A proline ends the target chain, at the tip of a short loop that joins helical and strand residues to form the binding site. The target is annotated as "Zn-ribbon-containing, possibly RNA-binding protein and truncated derivatives", and the binder is a nanobody (VHH) of 114 residues.

Target sequence: MMTHNKGRKKEIVHIRNVLRKVLHRPTGPSAGDLTRIWDLWDQAVGPVIAASTHPAAFRGKLLLVHAASSTWLHQLQFMKEDILRKVNNPLGEGAVEDIKFKIGPLGP

Starting nanobody: DVQLQESGGGLVQAGGSLRLSCAASGSILSLHYMGWWRQAPGKEREFVARINSKGATRLADSVKGRFTISIDSAENTLALQMNRLKPEDTAVYYCFAVVSELYWGQGTQVTVSS

Predicted complex (target, then binder):
């Protein structure tokens, strides 16, 4: 009954195009929104995960999060819905619609 | 193993200041973060502040501009300077450290009277 496969395929193409735009120029929420994500991050994921991750970019309603190593990526995928809920509670329902995890620098 | 001991809590009037300290003993050479969480009665623990080995800090939105976190390398202690305290800051404040794993102190009570 659903267009599940069509929606999934279209979603994949959309995310790739958004990531390309983000890497070349800032789009989406202001720098203040990413700063609010940083303030909420430790509460959302706890001290252990916070030590090995960093919210790197916030494009539209897609949050990009860097992890220190691939060992965290699978655990973070399992936690994605919990992380979304904890971040969206203080920001407002629907503030973040999806999170993408990748290996990358942990910030300053 | 790392052991953490908090001190500096107490009773203070609203608008006042307190300085919490956390003494770390044991092996902290591979320290990722140290910081503070707090727990008010009947609430879940709440993140307050952290500092990494490079001195970069993060504070919860509710305490930004009022609290400052620092490391005193001469005494090997973590400090939390709390200014313009409000009754809603009343909680047990727990020091934590992330080395190879997570360590907590026993907590220190901070009570802010109106």
């Amino acid at each position: 009954m659903m267009t599940h496969n069509k929606g999934r395929k279209k979603e994949i193409v959309h995310i790739r195009n958004v990531l390309r735009k983000v890497l070349h120029r800032p789009t989406g929420p202001s720098a203040g929104d990413l700063t609010r994500i940083w303030d909420l991050w430790d509460q959302a994921v706890g001290p252990v995960i916070a030590a090995s991750t960093h919210p790197a970019a916030f494009r539209g309603k897609l949050l990009l999060v860097h992890a220190a190593s691939s060992t965290w990526l699978h655990q973070l995928q399992f936690m994605k819905e919990d992380i979304l809920r904890k971040v969206n509670n203080p920001l407002g329902e629907g503030a973040v619609e999806d999170i993408k995890f990748k290996i990358g620098p942990l910030g300053p | 193993d790392v052991q953490l001991q908090e001190s500096g809590g107490g009773l203070v009037q609203a608008g006042g200041s307190l300085r919490l300290s956390c003494a770390a003993s044991g092996s902290i050479l591979s320290l990722h973060y140290m910081g503070w969480w707090r727990q008010a009665p009947g609430k879940e623990r709440e993140f307050v502040a952290r500092i990494n080995s490079k001195g970069a800090t993060r504070l919860a939105d509710s305490v930004k501009g009022r609290f400052t976190i620092s490391i005193d390398s001469a005494e090997n202690t973590l400090a939390l300077q709390m200014n313009r305290l409000k009754p809603e800051d009343t909680a047990v404040y727990y020091c934590f450290a992330v080395v190879s794993e997570l360590y907590w102190g026993q907590g220190t009570q901070v009570t802010v009277s109106s």

Nothing here is measured in a lab: the structures are predicted, and each effect is called from the prediction model's score for the interface. Numbering runs sequentially along each chain and follows no antibody scheme. Every replacement is in the binder, and each variant is built on and compared with the incumbent, the best design so far.

## Variant 1: positions 32 and 56

The pair p.His32Ser + p.Ala56Gly shrinks one residue in CDR1 and one in CDR2, two of the nanobody's three binding loops. The starting design has no reliable placement on the target, so the old residues have no contacts to assign.

The variant is far superior by the score and becomes the incumbent. A pose emerges, although binder Ser32 makes no consistent contact and Gly56 only grazes target Pro108. Direct contacts do not explain the gain. Smaller residues may relieve crowding or let the loops settle differently, and neither replacement can be credited alone.

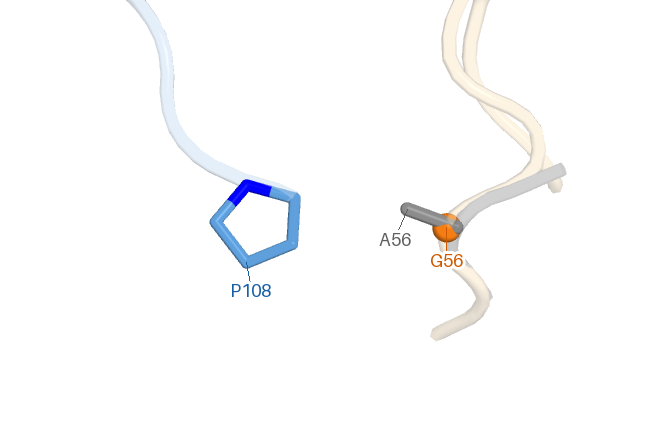
The p.Ala56Gly site beside target Pro108, with the old binder overlaid on the new pose, the old side chain in gray, the new residue in orange and the target in blue. Throughout, dashed lines are the polar contacts of just the one model drawn; only those that persist from model to model count as bonds in the text.

## Variant 2: positions 33 and 101

In p.Tyr33Ser + p.Glu101Asn, the outgoing CDR1 tyrosine hydrogen-bonds to target Asp42 and rests against target Ala50 and Ala51. The CDR3 glutamate has no regular partner.

The pair is predicted to be very harmful, and the binder no longer finds a dependable pose. Serine keeps a hydroxyl but lacks the ring's reach and surface, a plausible cause that cannot be separated from the CDR3 change.

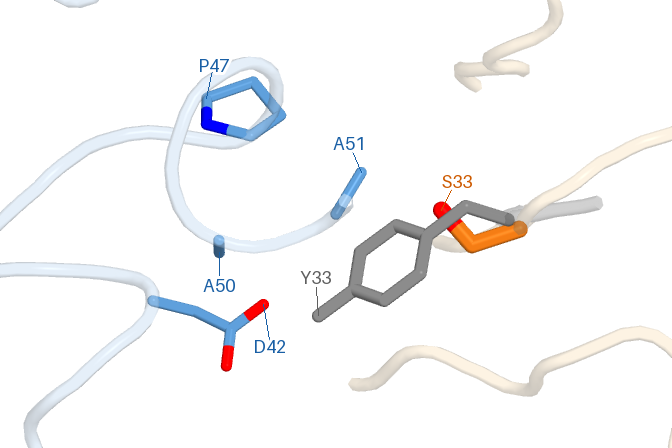
The p.Tyr33Ser replacement with target Asp42, Pro47, Ala50 and Ala51.

## Variant 3: positions 33 and 99

Next, p.Tyr33Arg + p.Val99Ala replaces the same tyrosine, which bridges target Asp42 and the two alanines, and trims a CDR3 valine that has no lasting contact.

This variant is inferior by the score. In a shifted pose, binder Arg33 hydrogen-bonds to the backbone of target Ala50, Ala51, Thr53, Leu106 and Pro108, and binder Arg50 forms a salt bridge with target Asp42. Binder Ala99 just brushes target Ala68 and Trp72. However, framework Trp37 and Phe47 of the binder lose their packing against target Gln43, and binder Asn52 loses its bond to target Pro108. These losses may outweigh the new bonds.

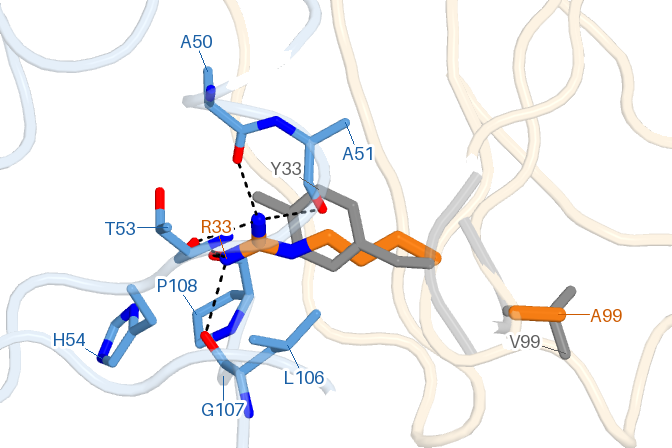
The p.Tyr33Arg + p.Val99Ala sites, with target Ala50, Ala51, Thr53 and Leu106 to Pro108.

## Variant 4: positions 33, 101 and 103

With p.Tyr33Phe + p.Glu101Ile + p.Tyr103His, binder position 33 keeps its ring but gives up the hydroxyl that bonds to target Asp42. Neither outgoing CDR3 residue engages the target steadily.

By the score, the result is far inferior, and its placement is uncertain. The hydroxyl may matter in the incumbent's pose, though an altered CDR3 could also be responsible.

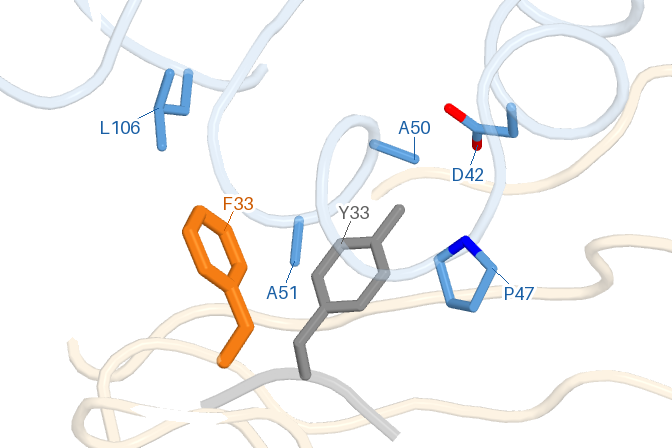
The p.Tyr33Phe replacement among target Asp42, Pro47, Ala50, Ala51 and Leu106.

## Variant 5: position 33

Here p.Tyr33Arg comes alone, removing the tyrosine's bond to target Asp42 and its contact with target Ala50 and Ala51.

It is predicted to be harmful. The pose moves, and binder Arg33 finds the same backbone partners as in variant 3, while binder Arg50 again pairs with target Asp42. Binder Trp37 and Phe47 come away from target Gln43, and Phe47 loses its backbone hydrogen bond there too. In this background, accommodating arginine appears to cost useful framework contact.

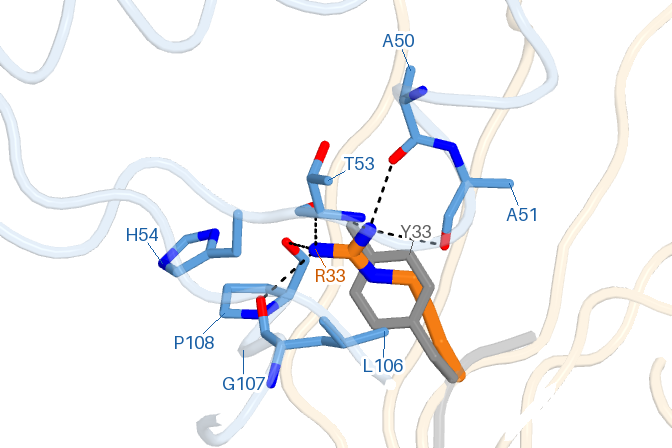
The p.Tyr33Arg replacement with target Ala50, Ala51, Thr53, His54 and Leu106 to Pro108.

## Variant 6: positions 33, 56 and 102

The set p.Tyr33Arg + p.Gly56Ala + p.Leu102Tyr repeats that replacement, restores alanine where glycine skims target Pro108, and enlarges a CDR3 leucine lying against target Pro47 and Val48.

The combination is far inferior by the score and yields no trustworthy pose. Arginine alone retains one, so the added bulk at binder position 56, 102 or both probably adds to the damage.

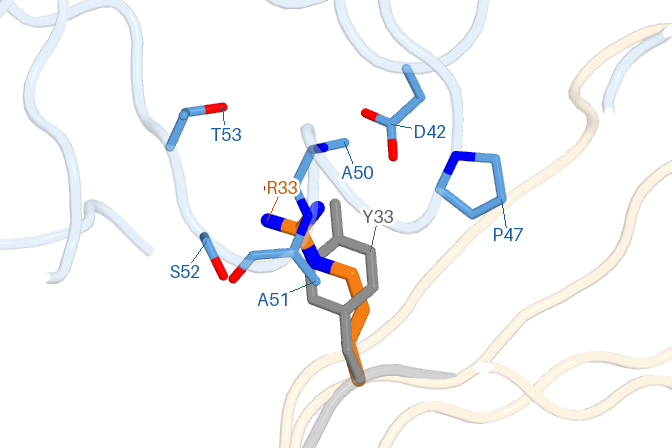
The p.Tyr33Arg site near target Asp42, Pro47 and Ala50 to Thr53.

## Variant 7: positions 54 and 102

In p.Lys54Gly + p.Leu102Tyr, the old CDR2 lysine hydrogen-bonds to the backbone of target Leu106, and the leucine covers target Pro47 and Val48.

These replacements are predicted to be strongly harmful, leaving the complex unresolved. Tyrosine may be too large for that small nonpolar patch, but it never appears alone, and glycine could also loosen CDR2.

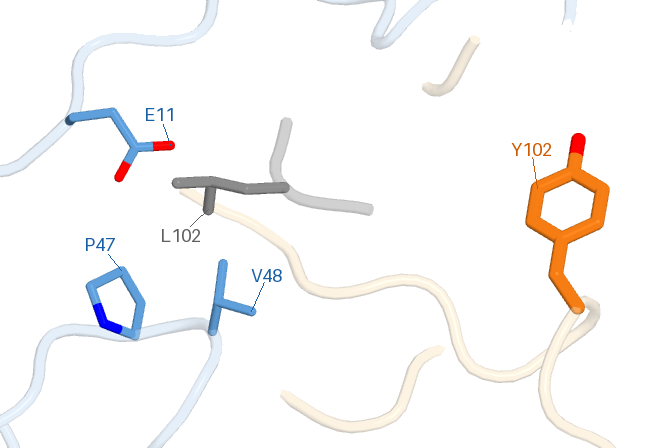
The p.Leu102Tyr replacement beside target Glu11, Pro47 and Val48.

## Variant 8: positions 50, 56 and 98

The replacements are p.Arg50Ile + p.Gly56Leu + p.Val98Leu. Binder Arg50 bonds to the backbone of target Pro108, which Gly56 lightly touches, and binder Val98 sits against target Pro47 and Ala51.

The variant is far inferior by the score, with no credible docking. Isoleucine cannot supply arginine's side-chain hydrogen bond, and either leucine might crowd the interface. Their separate effects are unknown.

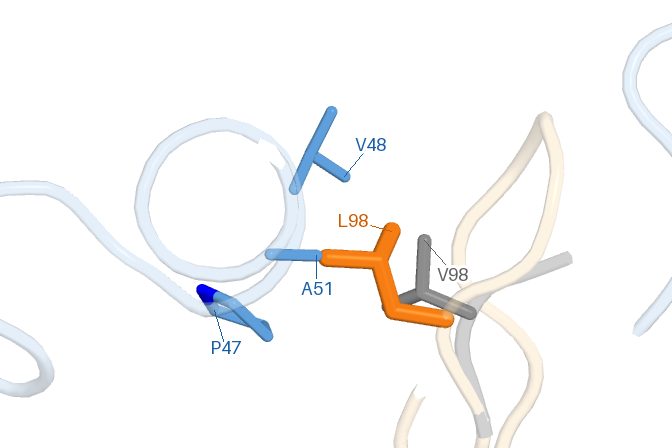
The p.Val98Leu replacement with target Pro47, Val48 and Ala51.

## Variant 9: positions 31, 33 and 50

In p.Leu31Ile + p.Tyr33Arg + p.Arg50Lys, the old leucine has no stable contact. The tyrosine engages target Asp42, Ala50 and Ala51, and the old arginine bonds to the backbone of target Pro108.

Together they are predicted to be helpful, and all three pass into the new incumbent. The pose shifts, with binder Arg33 bonding to the backbone of target Ala50, Ala51 and Thr53 and leaning on target Leu106. Binder Lys50 forms a salt bridge with target Asp42 while bonding to Pro108, and binder Arg58 gains a salt bridge with target Asp39. Some contacts go, including the packing of binder Phe47 against target Gln43.

Arginine's several hydrogen-bond donors suit the carbonyls typically exposed where a helix ends. The smaller lysine may let the binder use them at less cost than in variant 5, although a contribution from binder Ile31 cannot be excluded.

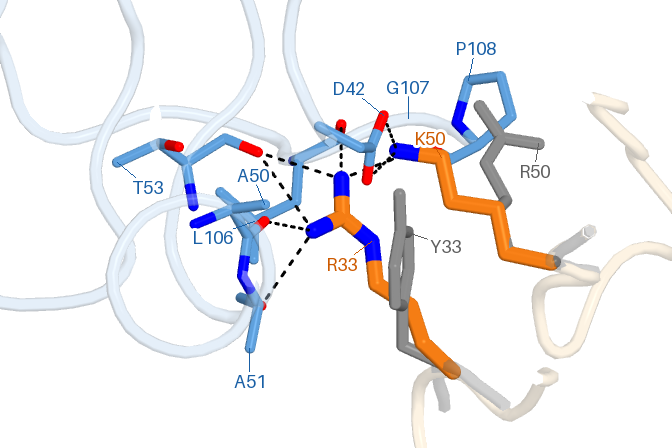
The p.Tyr33Arg + p.Arg50Lys sites with target Asp42, Ala50, Ala51, Thr53 and Leu106 to Pro108.

## Variant 10: position 99

On its own, p.Val99Ala shortens a CDR3 residue that has no persistent target contact.

It is superior by the score and is carried forward. The backbone of binder Ala99 now hydrogen-bonds to target Trp72. Elsewhere, binder Arg58 settles against target Pro108, and binder Leu102 leaves target Pro47. Removing valine's branches may let the main chain approach the tryptophan. The opportunity seems to depend on context, since the same alanine only brushes it in variant 3.

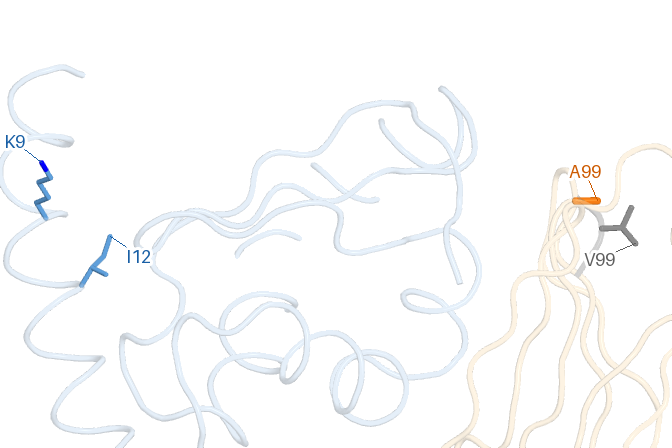
The p.Val99Ala replacement, drawn with target Lys9 and Ile12.

## Variant 11: position 58

The replacement p.Arg58Val removes a CDR2 arginine that lies against target Trp38 and Pro108 and forms a salt bridge with target Asp39.

It is predicted to be very harmful. Valine scarcely reaches target Trp38 and Asp39, and the pose changes. Binder Phe47 regains packing with target Gln43, but binder Arg33 loses target Thr53, Leu106 and Gly107. The long, charged side chain at position 58 probably helps orient the whole binder.

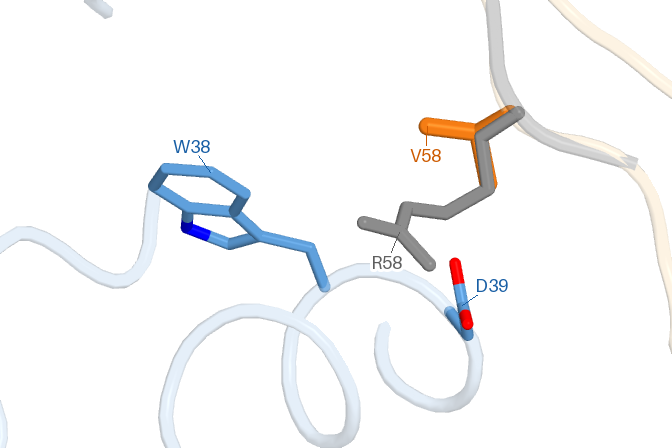
The p.Arg58Val replacement beside target Trp38 and Asp39.

## Variant 12: position 33

With p.Arg33Gly, the binder sheds a side chain that bonds to the backbone of target Ala50, Ala51, Thr53 and Gly107 and rests on Leu106.

The variant is far inferior by the score and cannot be placed with confidence. This suggests that the arginine anchors the present pose, though glycine's flexibility may also contribute.

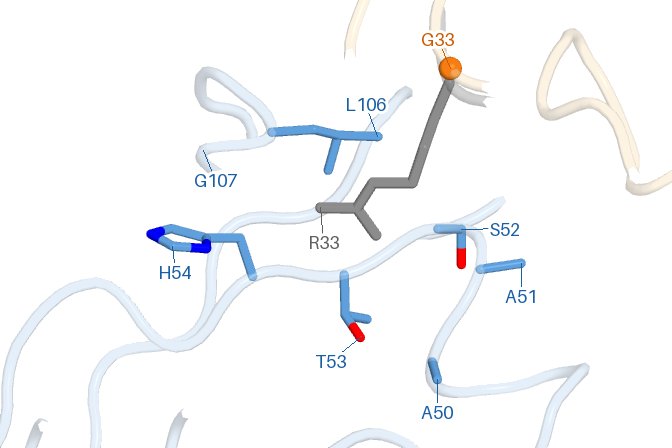
The p.Arg33Gly site with target Ala50 to His54, Leu106 and Gly107.

## Variant 13: position 33

The reversion p.Arg33Tyr puts the original residue in place of the arginine that links the target's helix end and terminal loop.

Tyrosine is now predicted to be highly harmful, and no reliable pose remains. Its single hydroxyl cannot reproduce arginine's spread of bonds. The contrast with variant 5 suggests that the preferred residue here depends on the rest of the binder, plausibly on position 50.

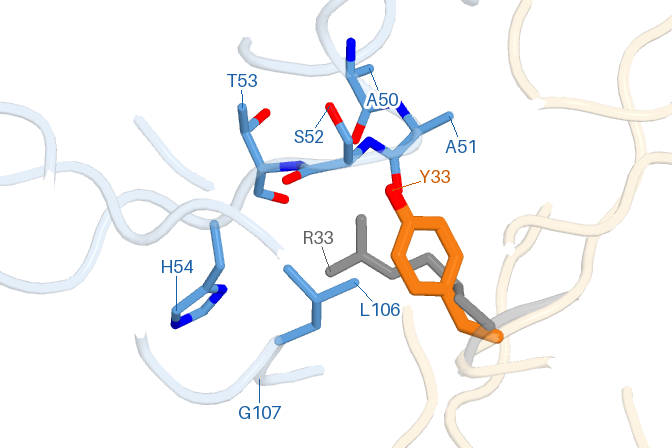
The p.Arg33Tyr site with target Ala50 to His54, Leu106 and Gly107.

## Variant 14: position 58

In p.Arg58Tyr, an aromatic ring replaces the arginine that contacts target Trp38, Asp39 and Pro108.

By the score this is far inferior, and the binder has no settled position. Tyrosine offers packing surface but no positive charge for the aspartate. Taken with the valine result, this suggests that the position needs charge and flexible reach more than bulk.

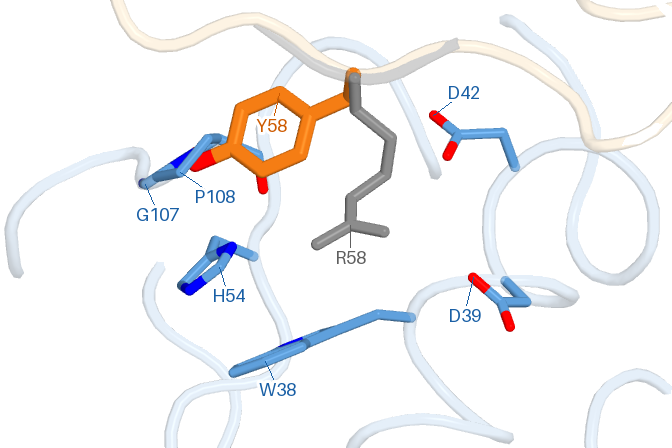
The p.Arg58Tyr replacement with target Trp38, Asp39, Asp42, His54, Gly107 and Pro108.

## Variant 15: position 52

The replacement p.Asn52Leu exchanges a CDR2 amide for a nonpolar group of similar size. The asparagine hydrogen-bonds to the backbone of target Leu106.

Leucine is predicted to be very harmful. It lies against target Pro108 in a displaced pose. Binder Arg33 trades its bond to target Gly107 for one to Leu106, while binder Trp37 and Arg58 lose packing with target Gln43 and Pro108, respectively. The polar bond probably keeps the target's terminal loop in register in a way that nonpolar contact does not.

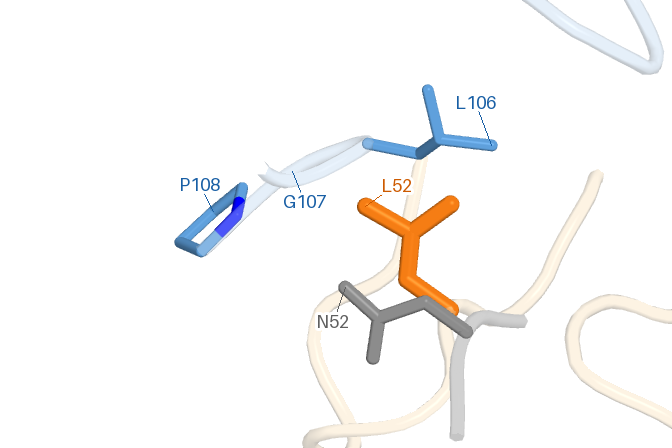
The p.Asn52Leu replacement beside target Leu106, Gly107 and Pro108.

## Variant 16: positions 32, 33 and 50

In p.Ser32Asn + p.Arg33Tyr + p.Lys50Arg, the outgoing serine grazes target Leu106, the arginine holds its backbone network, and the lysine pairs with target Asp42.

The variant is far inferior by the score. The earlier arrangement returns, with binder Tyr33 on target Asp42, Ala50 and Ala51, and binder Arg50 bonded to target Pro108. Binder Asn32 has no regular partner. Binder Arg58 loses its salt bridge with target Asp39, and binder Asn52 its bond to target Leu106. Tyrosine and arginine at these positions seem to support a distinct, less favored pose, though the effect of Asn32 is not isolated.

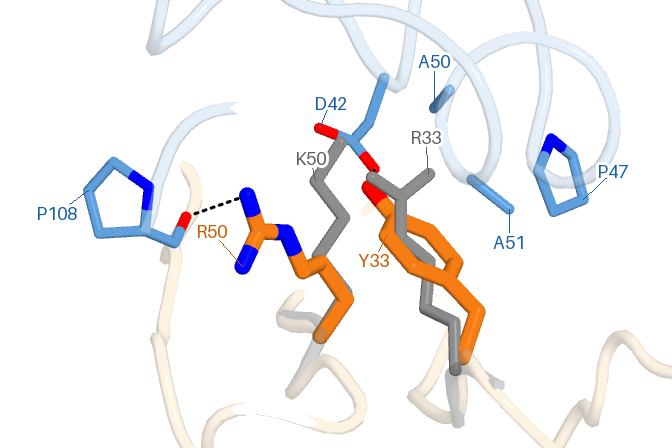
The p.Arg33Tyr + p.Lys50Arg sites with target Asp42, Pro47, Ala50, Ala51 and Pro108.

## What the predictions favor

The best design is variant 10, carrying p.Leu31Ile + p.His32Ser + p.Tyr33Arg + p.Arg50Lys + p.Ala56Gly + p.Val99Ala. It is far superior to the start by the score, and its interface is predicted with confidence.

Final nanobody: DVQLQESGGGLVQAGGSLRLSCAASGSILSISRMGWWRQAPGKEREFVAKINSKGGTRLADSVKGRFTISIDSAENTLALQMNRLKPEDTAVYYCFAVASELYWGQGTQVTVSS

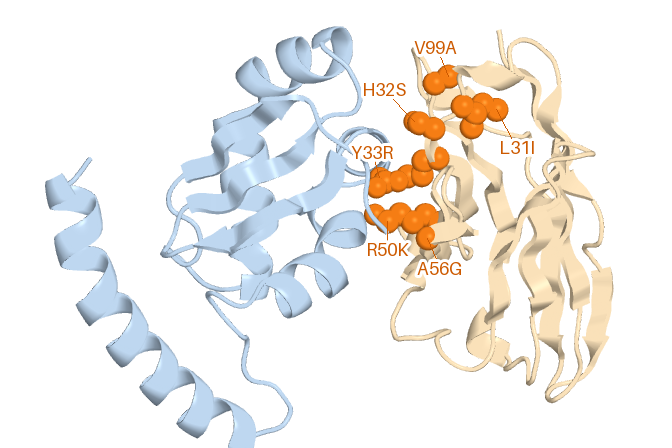
The whole final complex, with the target pale blue, the binder pale orange and the side chains that differ from the start as orange spheres.

The predictions favor a binder that offers hydrogen bonds to exposed target backbone and positive charge to the target's acidic helix. Binder Arg33 reaches the backbone of target Ala50, Ala51, Thr53 and Gly107, while binder Asn52 holds that of Leu106. Binder Lys50 pairs with target Asp42, and binder Arg58 and Lys64 with target Asp39, despite the like charge of binder Asp61 nearby. Arg33 is favored only in designs that also carry Lys50 and Ile31, so the three are best kept together.

Nonpolar contact comes from binder Trp37, Phe47, Val98, Leu102 and Trp104 along the target stretch from Asp42 to Ala51, and the backbones of binder Arg45 and Phe47 bond to target Gln43. A small alanine is favored at binder position 99, where the backbone meets target Trp72. Small residues at binder positions 32 and 56 are supported only as a pair.

In this pose, the predictions argue against glycine or tyrosine at binder position 33, valine or tyrosine at 58, and leucine at 52. Extra bulk at 56, 98 or 102 is also suspect, although that evidence comes only from combined replacements.